Mutating a nanobody against a Rhodoferax nucleotidyltransferase domain-containing protein

The target is a nucleotidyltransferase domain-containing protein from Rhodoferax.

Target sequence: MKYGLPDHTVNQICAVLAQYPQVERAVLYGSRAKGNFKPGSDIDLTLHGLDLTQKLCNSIAEALDDLLLPYSIDLSVFAKLHHPELEAHIQRVGMVFFERDGRDL

Starting nanobody, numbered sequentially along the chain: QVQLQESGGGSVQPGGSLTLSCAASGYTSGFLRQGWFRQAPGKENEGVAAIRVRSGRTTYADSVKGRFTISRDNAKDTVYLRMNSLKPEDTAIYYCASLVPGLFSPKRPFYWGQGTQVTVSS

Backbone model:
Amino acid sequence: MKYGLPDHTVNQICAVLAQYPQVERAVLYGSRAKGNFKPGSDIDLTLHGLDLTQKLCNSIAEALDDLLLPYSIDLSVFAKLHHPELEAHIQRVGMVFFERDGRDL
Amino acid sequence: QVQLQESGGGSVQPGGSLTLSCAASGYTSGFLRQGWFRQAPGKENEGVAAIRVRSGRTTYADSVKGRFTISRDNAKDTVYLRMNSLKPEDTAIYYCASLVPGLFSPKRPFYWGQGTQVTVSS
């Protein structure tokens, strides 16, 4: 169990994110990062990386949807949030969910 | 607010068919995906099928491909799951779900129905 999620669920999500080299890091925020989640709580992820276009993010969202997980996955690009209260929340409670090791793929 | 109501559950023999319906009411204009999940006793909730509202693209769990078909009537805000060639392993409570994801929004509520029982037994 990580973040109140089964380990296989975390591994499935990370495996999808790993397929997109533009994704350097995914940061978990919201109730699962604060530790006050309910079993059905959203998985709130914001992506960091270069060249995270809307088309790419749509493709990532489709790949995550294809996992058919019983969780809502809220996916955003941190640099494009333009929402100061949300950005502050992520700074306070955000936890690294996925991070690329920085070596050549 | 959005409310989802499942119907069409029941008991059938192996090899039988059922069609589940999920009627949506309330504020429904923001749906991007609708789908079906199921939970058998002692098992995790698992995804069965989903449909993208605008494109109609469908996704199925491997365990149901070729046997189940998801469809949507856009005029009625109703999603259907036609289940053919039912097996005892399909016995579960089936939940309708609707998702309103926003790529640049942290709030993407996942609305759930109350569930409908499907029992497949000889």

All structures and binding outcomes here are computed predictions, with no measurements behind them.

Round 1 puts R33H, R57H, G102L and R108G into the starting nanobody, the first template. R33 (CDR1) rests on target D65, and R57 (CDR2) forms a salt bridge with target D66. In CDR3, G102 has no stable contact, while R108 makes backbone-mediated hydrogen bonds with target S72, I73 and D74. The prediction for this set is greatly impaired binding. No reliable pose emerges. Removing three arginines beside an acidic surface probably costs electrostatic attraction.

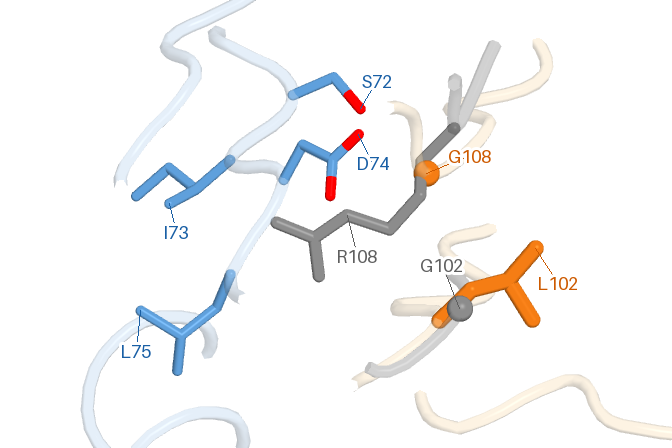
R108G and G102L with target S72, I73, D74 and L75; old side chains are gray, new ones orange and target residues blue. Each close-up shows one of several predicted models, with close polar atoms joined by dashes; the discussion ignores those that don't recur across predictions.

Round 2 tries T59S and F110Y. T59 (CDR2) hydrogen-bonds to target D66 and touches L68, and F110 (CDR3) lies against target Y71 and S72. For predicted binding, the pair is detrimental. The binder cannot be placed with confidence, so it is unclear whether the lost methyl or the added hydroxyl matters more.

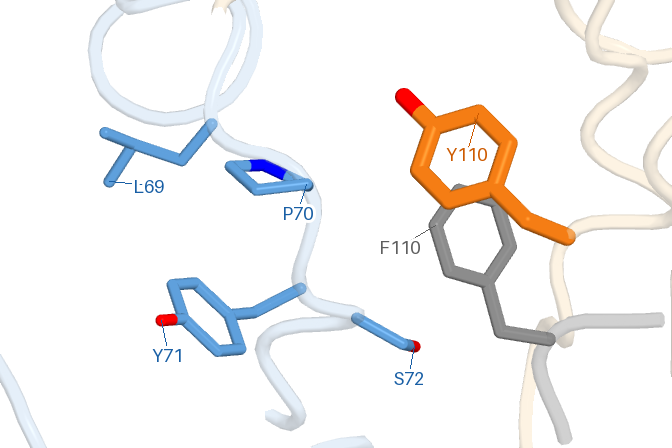
F110Y with target L69, P70, Y71 and S72.

Round 3 makes S105T and P109H, at CDR3 positions with no stable target contact. In short, binding is likely better. Neither new residue gains a steady partner, so their contacts do not explain it, though replacing a proline may let the loop settle differently. This design becomes the template.

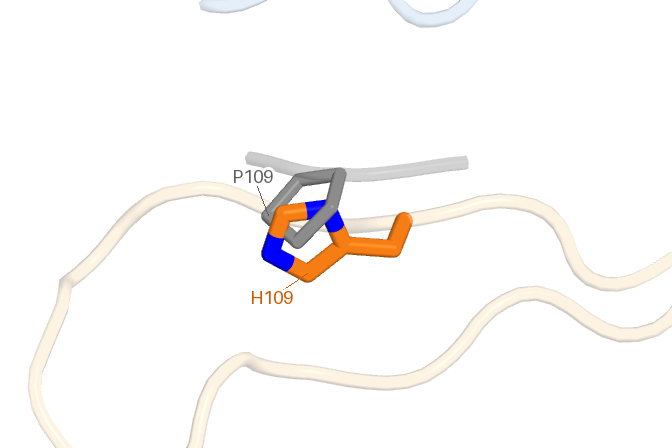
P109H, with no target residue near enough to draw.

Round 4 tests R33F and Q34M in CDR1. R33 rests on target D65 and hydrogen-bonds to its backbone, while Q34 has no steady partner. The result is likely on par with the template, which is kept. F33 still covers D65 without the hydrogen bond, and binder R52 loses its bonds to target E62 and D66. Position 33 apparently does not require a positive charge.

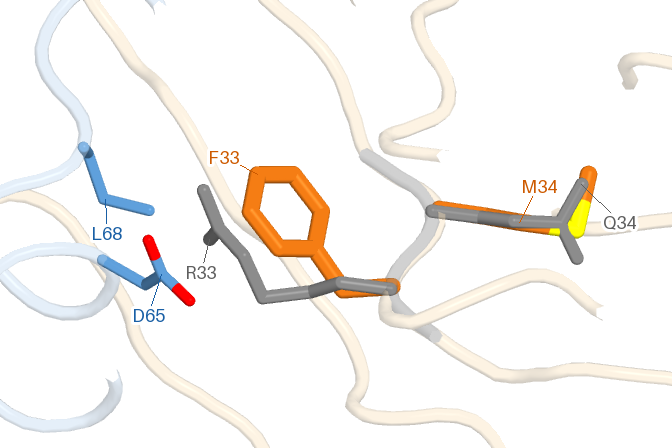
R33F and Q34M with target D65 and L68.

Round 5 combines A50V, L99N, K107R and F110E. A50 (CDR2) grazes target L68. In CDR3, L99 has no steady contact, K107 forms salt bridges with target D42 and D44, and F110 lies against target Y71 and S72. This variant should bind far less avidly than the template. It has no reliable pose. One suspect is E110, which replaces a packing ring with a negative charge near an acidic target.

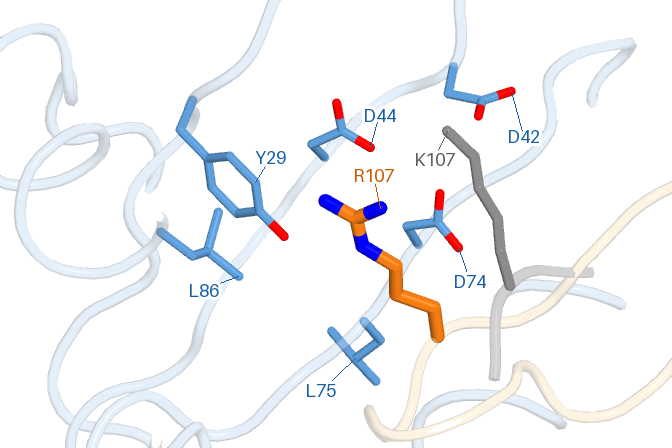
K107R with target Y29, D42, D44, D74, L75 and L86.

Round 6 pairs K107R with F110I, replacing the lysine that bridges target D42 and D44 and the ring against target Y71 and S72. The predicted result is no change from the template, which stays. R107 keeps both salt bridges and adds target D74, and I110 keeps the packing. An aliphatic side chain seems adequate at 110, and the extra salt bridge brings no evident net gain.

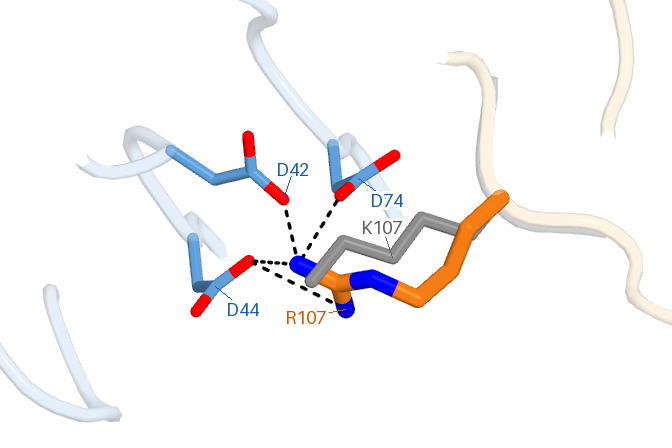
K107R with target D42, D44 and D74.

Round 7 introduces R33L, R52S, T59H and K107L. On the target, R33 contacts D65, R52 (CDR2) bonds to E62 and D66, T59 touches D66 and L68, and K107 bridges D42 and D44. Modelling gives severely impaired binding. No dependable pose is found, plausibly because three positive partners of the target's acidic residues disappear together.

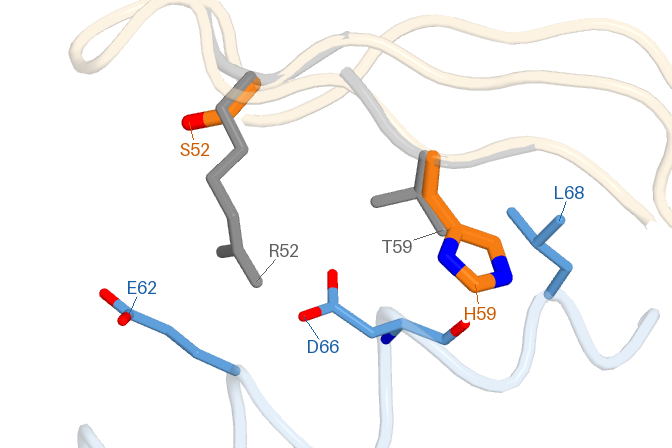
T59H and R52S, laid onto the template's pose, with target E62, D66 and L68.

Round 8 tries R33Y, P101R, G102D and K107R. R33 contacts target D65 and K107 bridges target D42 and D44, while P101 and G102 in CDR3 have no steady partners. For predicted binding, the set is neutral, and it is not kept. Y33 rests on D65, R107 adds target D74, and R101 and D102 stay unengaged. Binder R52 again loses its bonds to target E62 and D66, so gains and losses may cancel.

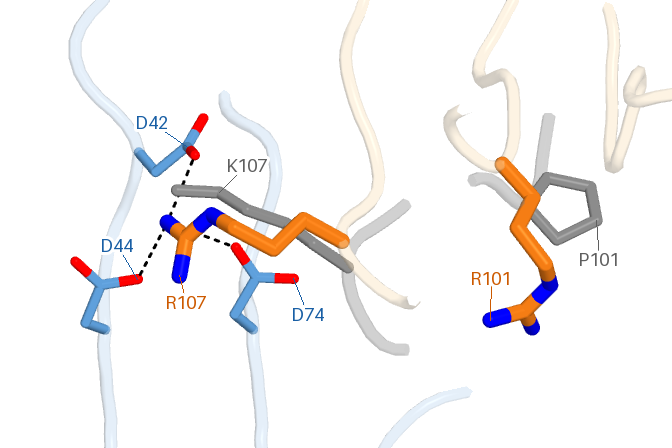
K107R and P101R with target D42, D44 and D74.

Round 9 makes R33K, R57H, T59E and K107N. R33 contacts target D65, R57 and T59 both bond to target D66, and K107 pairs with target D42 and D44. The short version is likely much worse binding. The pose is uncertain, but E59 would put an acid beside D66 just as positive charge is withdrawn at 57 and 107.

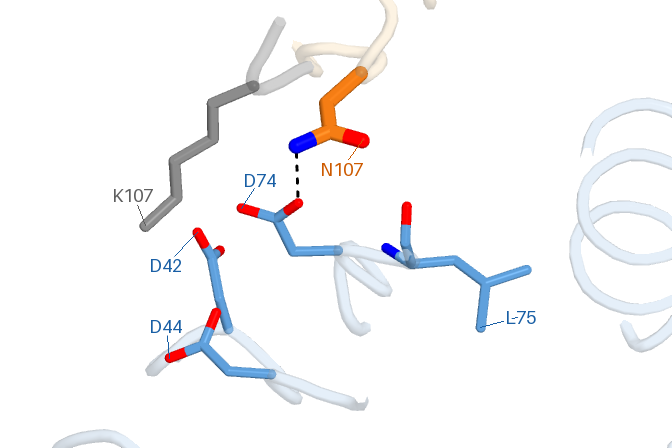
K107N with target D42, D44, D74 and L75.

Round 10 tests T59H and K107Y. T59 touches target D66 and L68, and K107 bridges target D42 and D44. This is likely a poorer binder than the template. H59 keeps the hydrogen bond to D66 but leaves L68, and Y107 only leans on target D74. Binder R52 gains a salt bridge with target E62, while framework W112 loses target P70. The missing lysine charge and reduced nonpolar packing could both contribute.

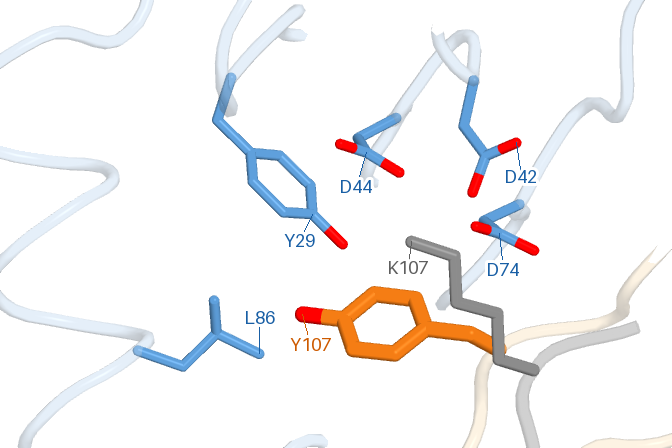
K107Y with target Y29, D42, D44, D74 and L86.

Round 11 combines R33F, R52G, T59S and F110L. The first three original residues cover target E62, D65, D66 and L68 between them, and F110 meets target Y71 and S72. The variant should bind much less avidly than the template. It cannot be positioned reliably. Since F33 and an aliphatic residue at 110 are tolerated in earlier rounds, suspicion falls on R52G, perhaps together with T59S.

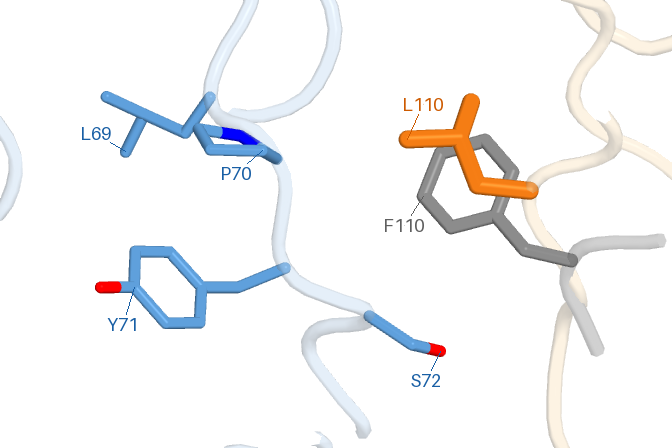
F110L with target L69, P70, Y71 and S72.

Round 12 introduces R33Y, P101Q, P106G and F110H. R33 contacts target D65, F110 lies against target Y71 and S72, and neither CDR3 proline has a stable contact. The prediction is an improvement on the template. Y33 spans target D65 and L68, H110 only brushes target L69 through S72, and Q101 and G106 stay unengaged. Binder R52, L99 and R108 now close around D65, although T59 loses its hydrogen bond to target D66 and K107 its bridge to target D44. Removing the prolines may let CDR3 reseat, but no mutation is isolated. All four enter the template.

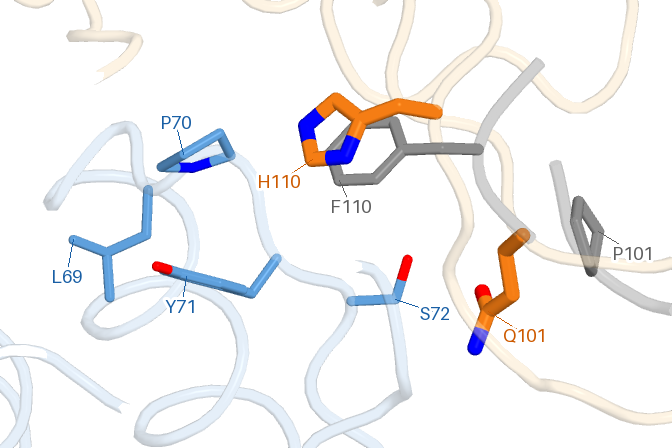
F110H and P101Q with target L69, P70, Y71 and S72.

Round 13 tries Y33L, T59S, H109S and H110F. Y33 covers target D65 and L68, T59 touches L68, and both histidines graze the target around S72. The computed outcome is impaired binding. S59 hydrogen-bonds to target D66, F110 settles on target P70 through S72, S109 still grazes S72, and K107 gains a bridge to target D42. However, L33 hardly reaches D65, and binder R52 and L99 stop packing there. Enclosing D65 may matter more than those gains.

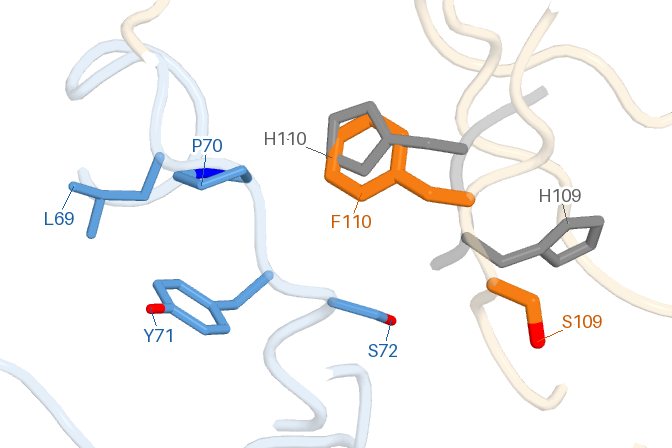
H110F and H109S with target L69, P70, Y71 and S72.

Round 14 makes Y33F and A50L. Both original residues touch target L68, and Y33 also covers target D65. For predicted binding, the pair is strongly detrimental. L50 contacts L68, but F33 keeps only D65. Binder R52, L99 and R108 lose their packing on D65, though T59 regains its bond to target D66 and H110 settles on target S72. The larger leucine may crowd the site, or the tyrosine hydroxyl may matter.

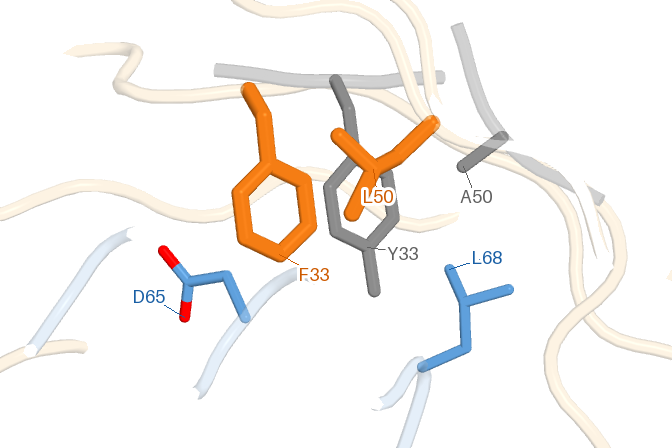
Y33F and A50L with target D65 and L68.

Round 15 tests Y33F, R108D, H109Y and H110I. Y33 covers target D65 and L68, R108 has a salt bridge to D65 and a backbone hydrogen bond to target S72, and the histidines skim the S72 region. In brief, binding is likely far worse. No trustworthy pose results. Charge reversal at 108 is a plausible cause, since aspartate would repel D65.

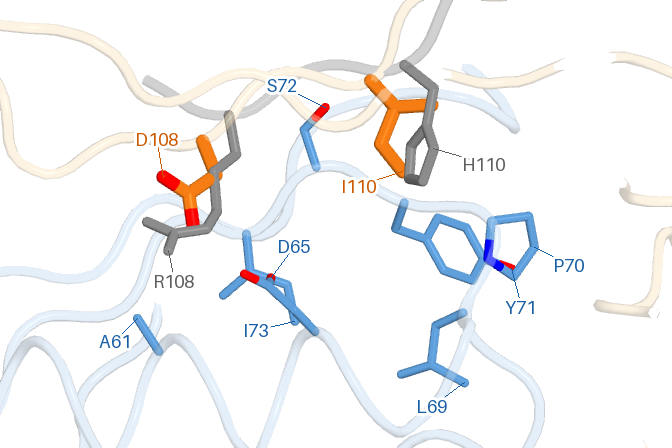
R108D and H110I with target A61, D65 and L69 through I73.

Round 16 pairs R57S with L99G. R57 forms a salt bridge with target D66, and L99 rests on target D65. This is likely a far poorer binder than the template. Its placement is unresolved. Glycine at 99 removes a packing side chain and may loosen the base of CDR3, while serine at 57 gives up a charge.

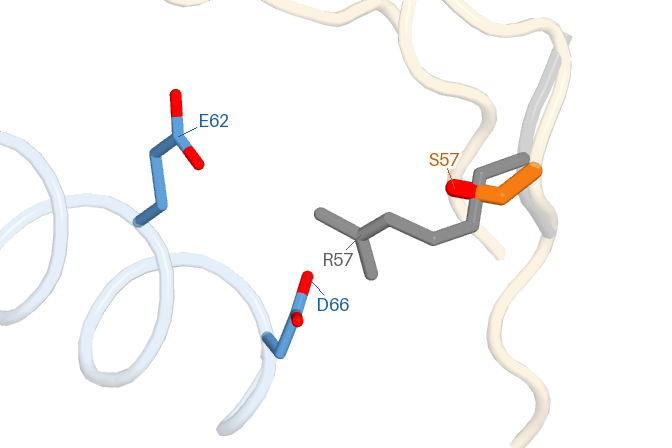
R57S with target E62 and D66.

Round 17 tries L32I and R57N. L32 (CDR1) grazes target D65, and R57 pairs with target D66. The variant should bind about as avidly as the template, which is retained. I32 still grazes D65, N57 has no steady contact, and binder R52 stops packing on D65. The R57 salt bridge looks dispensable here, which points toward L99G in the previous round.

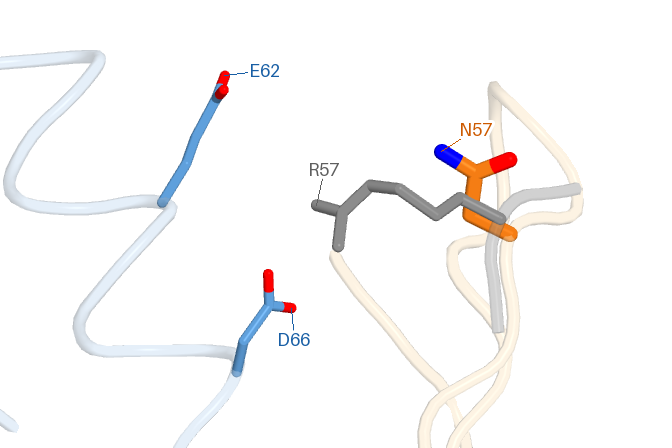
R57N with target E62 and D66.

Round 18 makes R52I and R108G. Both arginines form salt bridges with target D65; R52 also touches target E62, and the R108 backbone bonds to target S72. The prediction is a large regression from the template. No reliable pose remains, suggesting that at least one of these arginines anchors the binder.

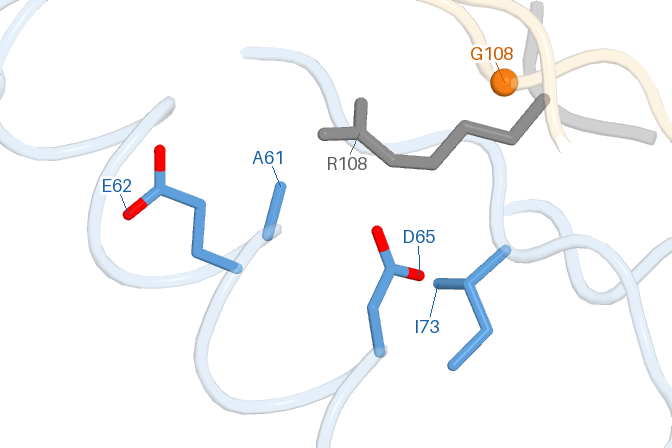
R108G with target A61, E62, D65 and I73.

Round 19 tests F31I in CDR1 and V53A in CDR2, where neither original residue steadily touches the target. Modelling gives improved binding. The new residues also stay unengaged, and binder R52 loses its packing on target D65 while keeping the salt bridge. The contacts do not explain the gain, though smaller side chains might help the loops settle. Both mutations are kept.

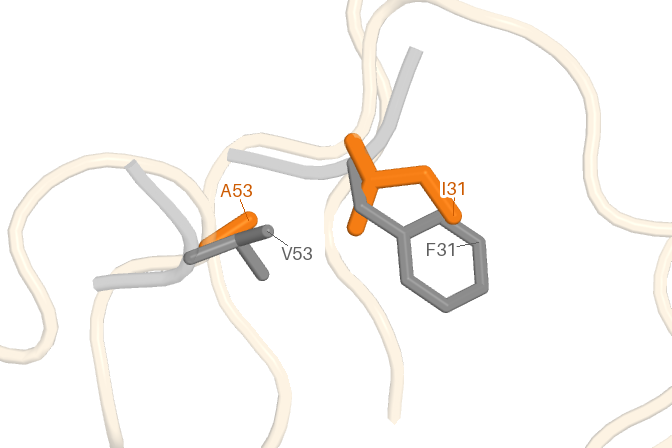
F31I and V53A, with no target residue near enough to draw.

The round 19 design is the best overall, carrying F31I, R33Y, V53A, P101Q, S105T, P106G, P109H and F110H. It is predicted to bind far better than the starting nanobody, with a confidently modelled interface.

Final sequence: QVQLQESGGGSVQPGGSLTLSCAASGYTSGILYQGWFRQAPGKENEGVAAIRARSGRTTYADSVKGRFTISRDNAKDTVYLRMNSLKPEDTAIYYCASLVQGLFTGKRHHYWGQGTQVTVSS

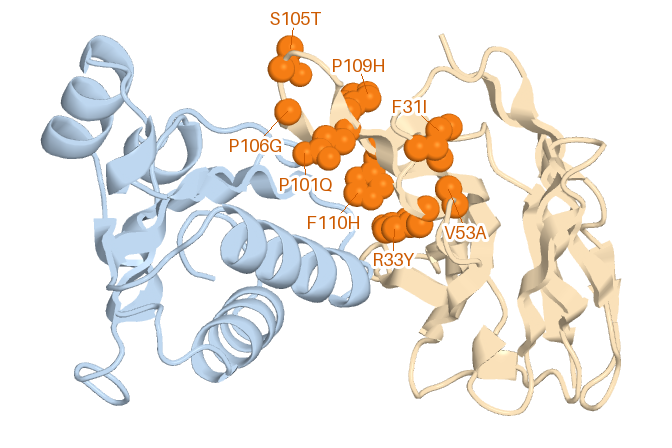
The whole final complex, with the target pale blue, the binder pale orange and side chains that differ from the start as orange spheres.

Against this target, the predictions favor positive charge facing the acidic residues. Binder R52 pairs with E62, D65 and D66 on the target helix, while R108 pairs with D65 and uses its backbone to bond to the target strand at S72 and D74. Position 107 suits lysine or arginine, with K107 finally meeting target D74. Binder R57 appears more replaceable.

They also favor close packing around target D65 and the nonpolar L68 to P70 loop. Tyrosine at 33 and leucine at 99 cover D65, and Y33 joins the small A50 and T59 against L68. Framework F37, N45 and W112 rest on that loop, the G47 backbone bonds to L68, and E44 bonds to target H8, though no substitutions test these positions. Position 110 accepts phenylalanine, isoleucine or histidine, depending on context. Every predicted gain includes mutations at loop positions with no steady target contact, so these are worth varying, particularly CDR3 prolines.

The predictions disfavor designs that strip several positive charges, replace R52 or R108, put acids at 59, 108 or 110, enlarge A50, or give up T59 or L99. Each of these warnings is inferred from mutations made in combination.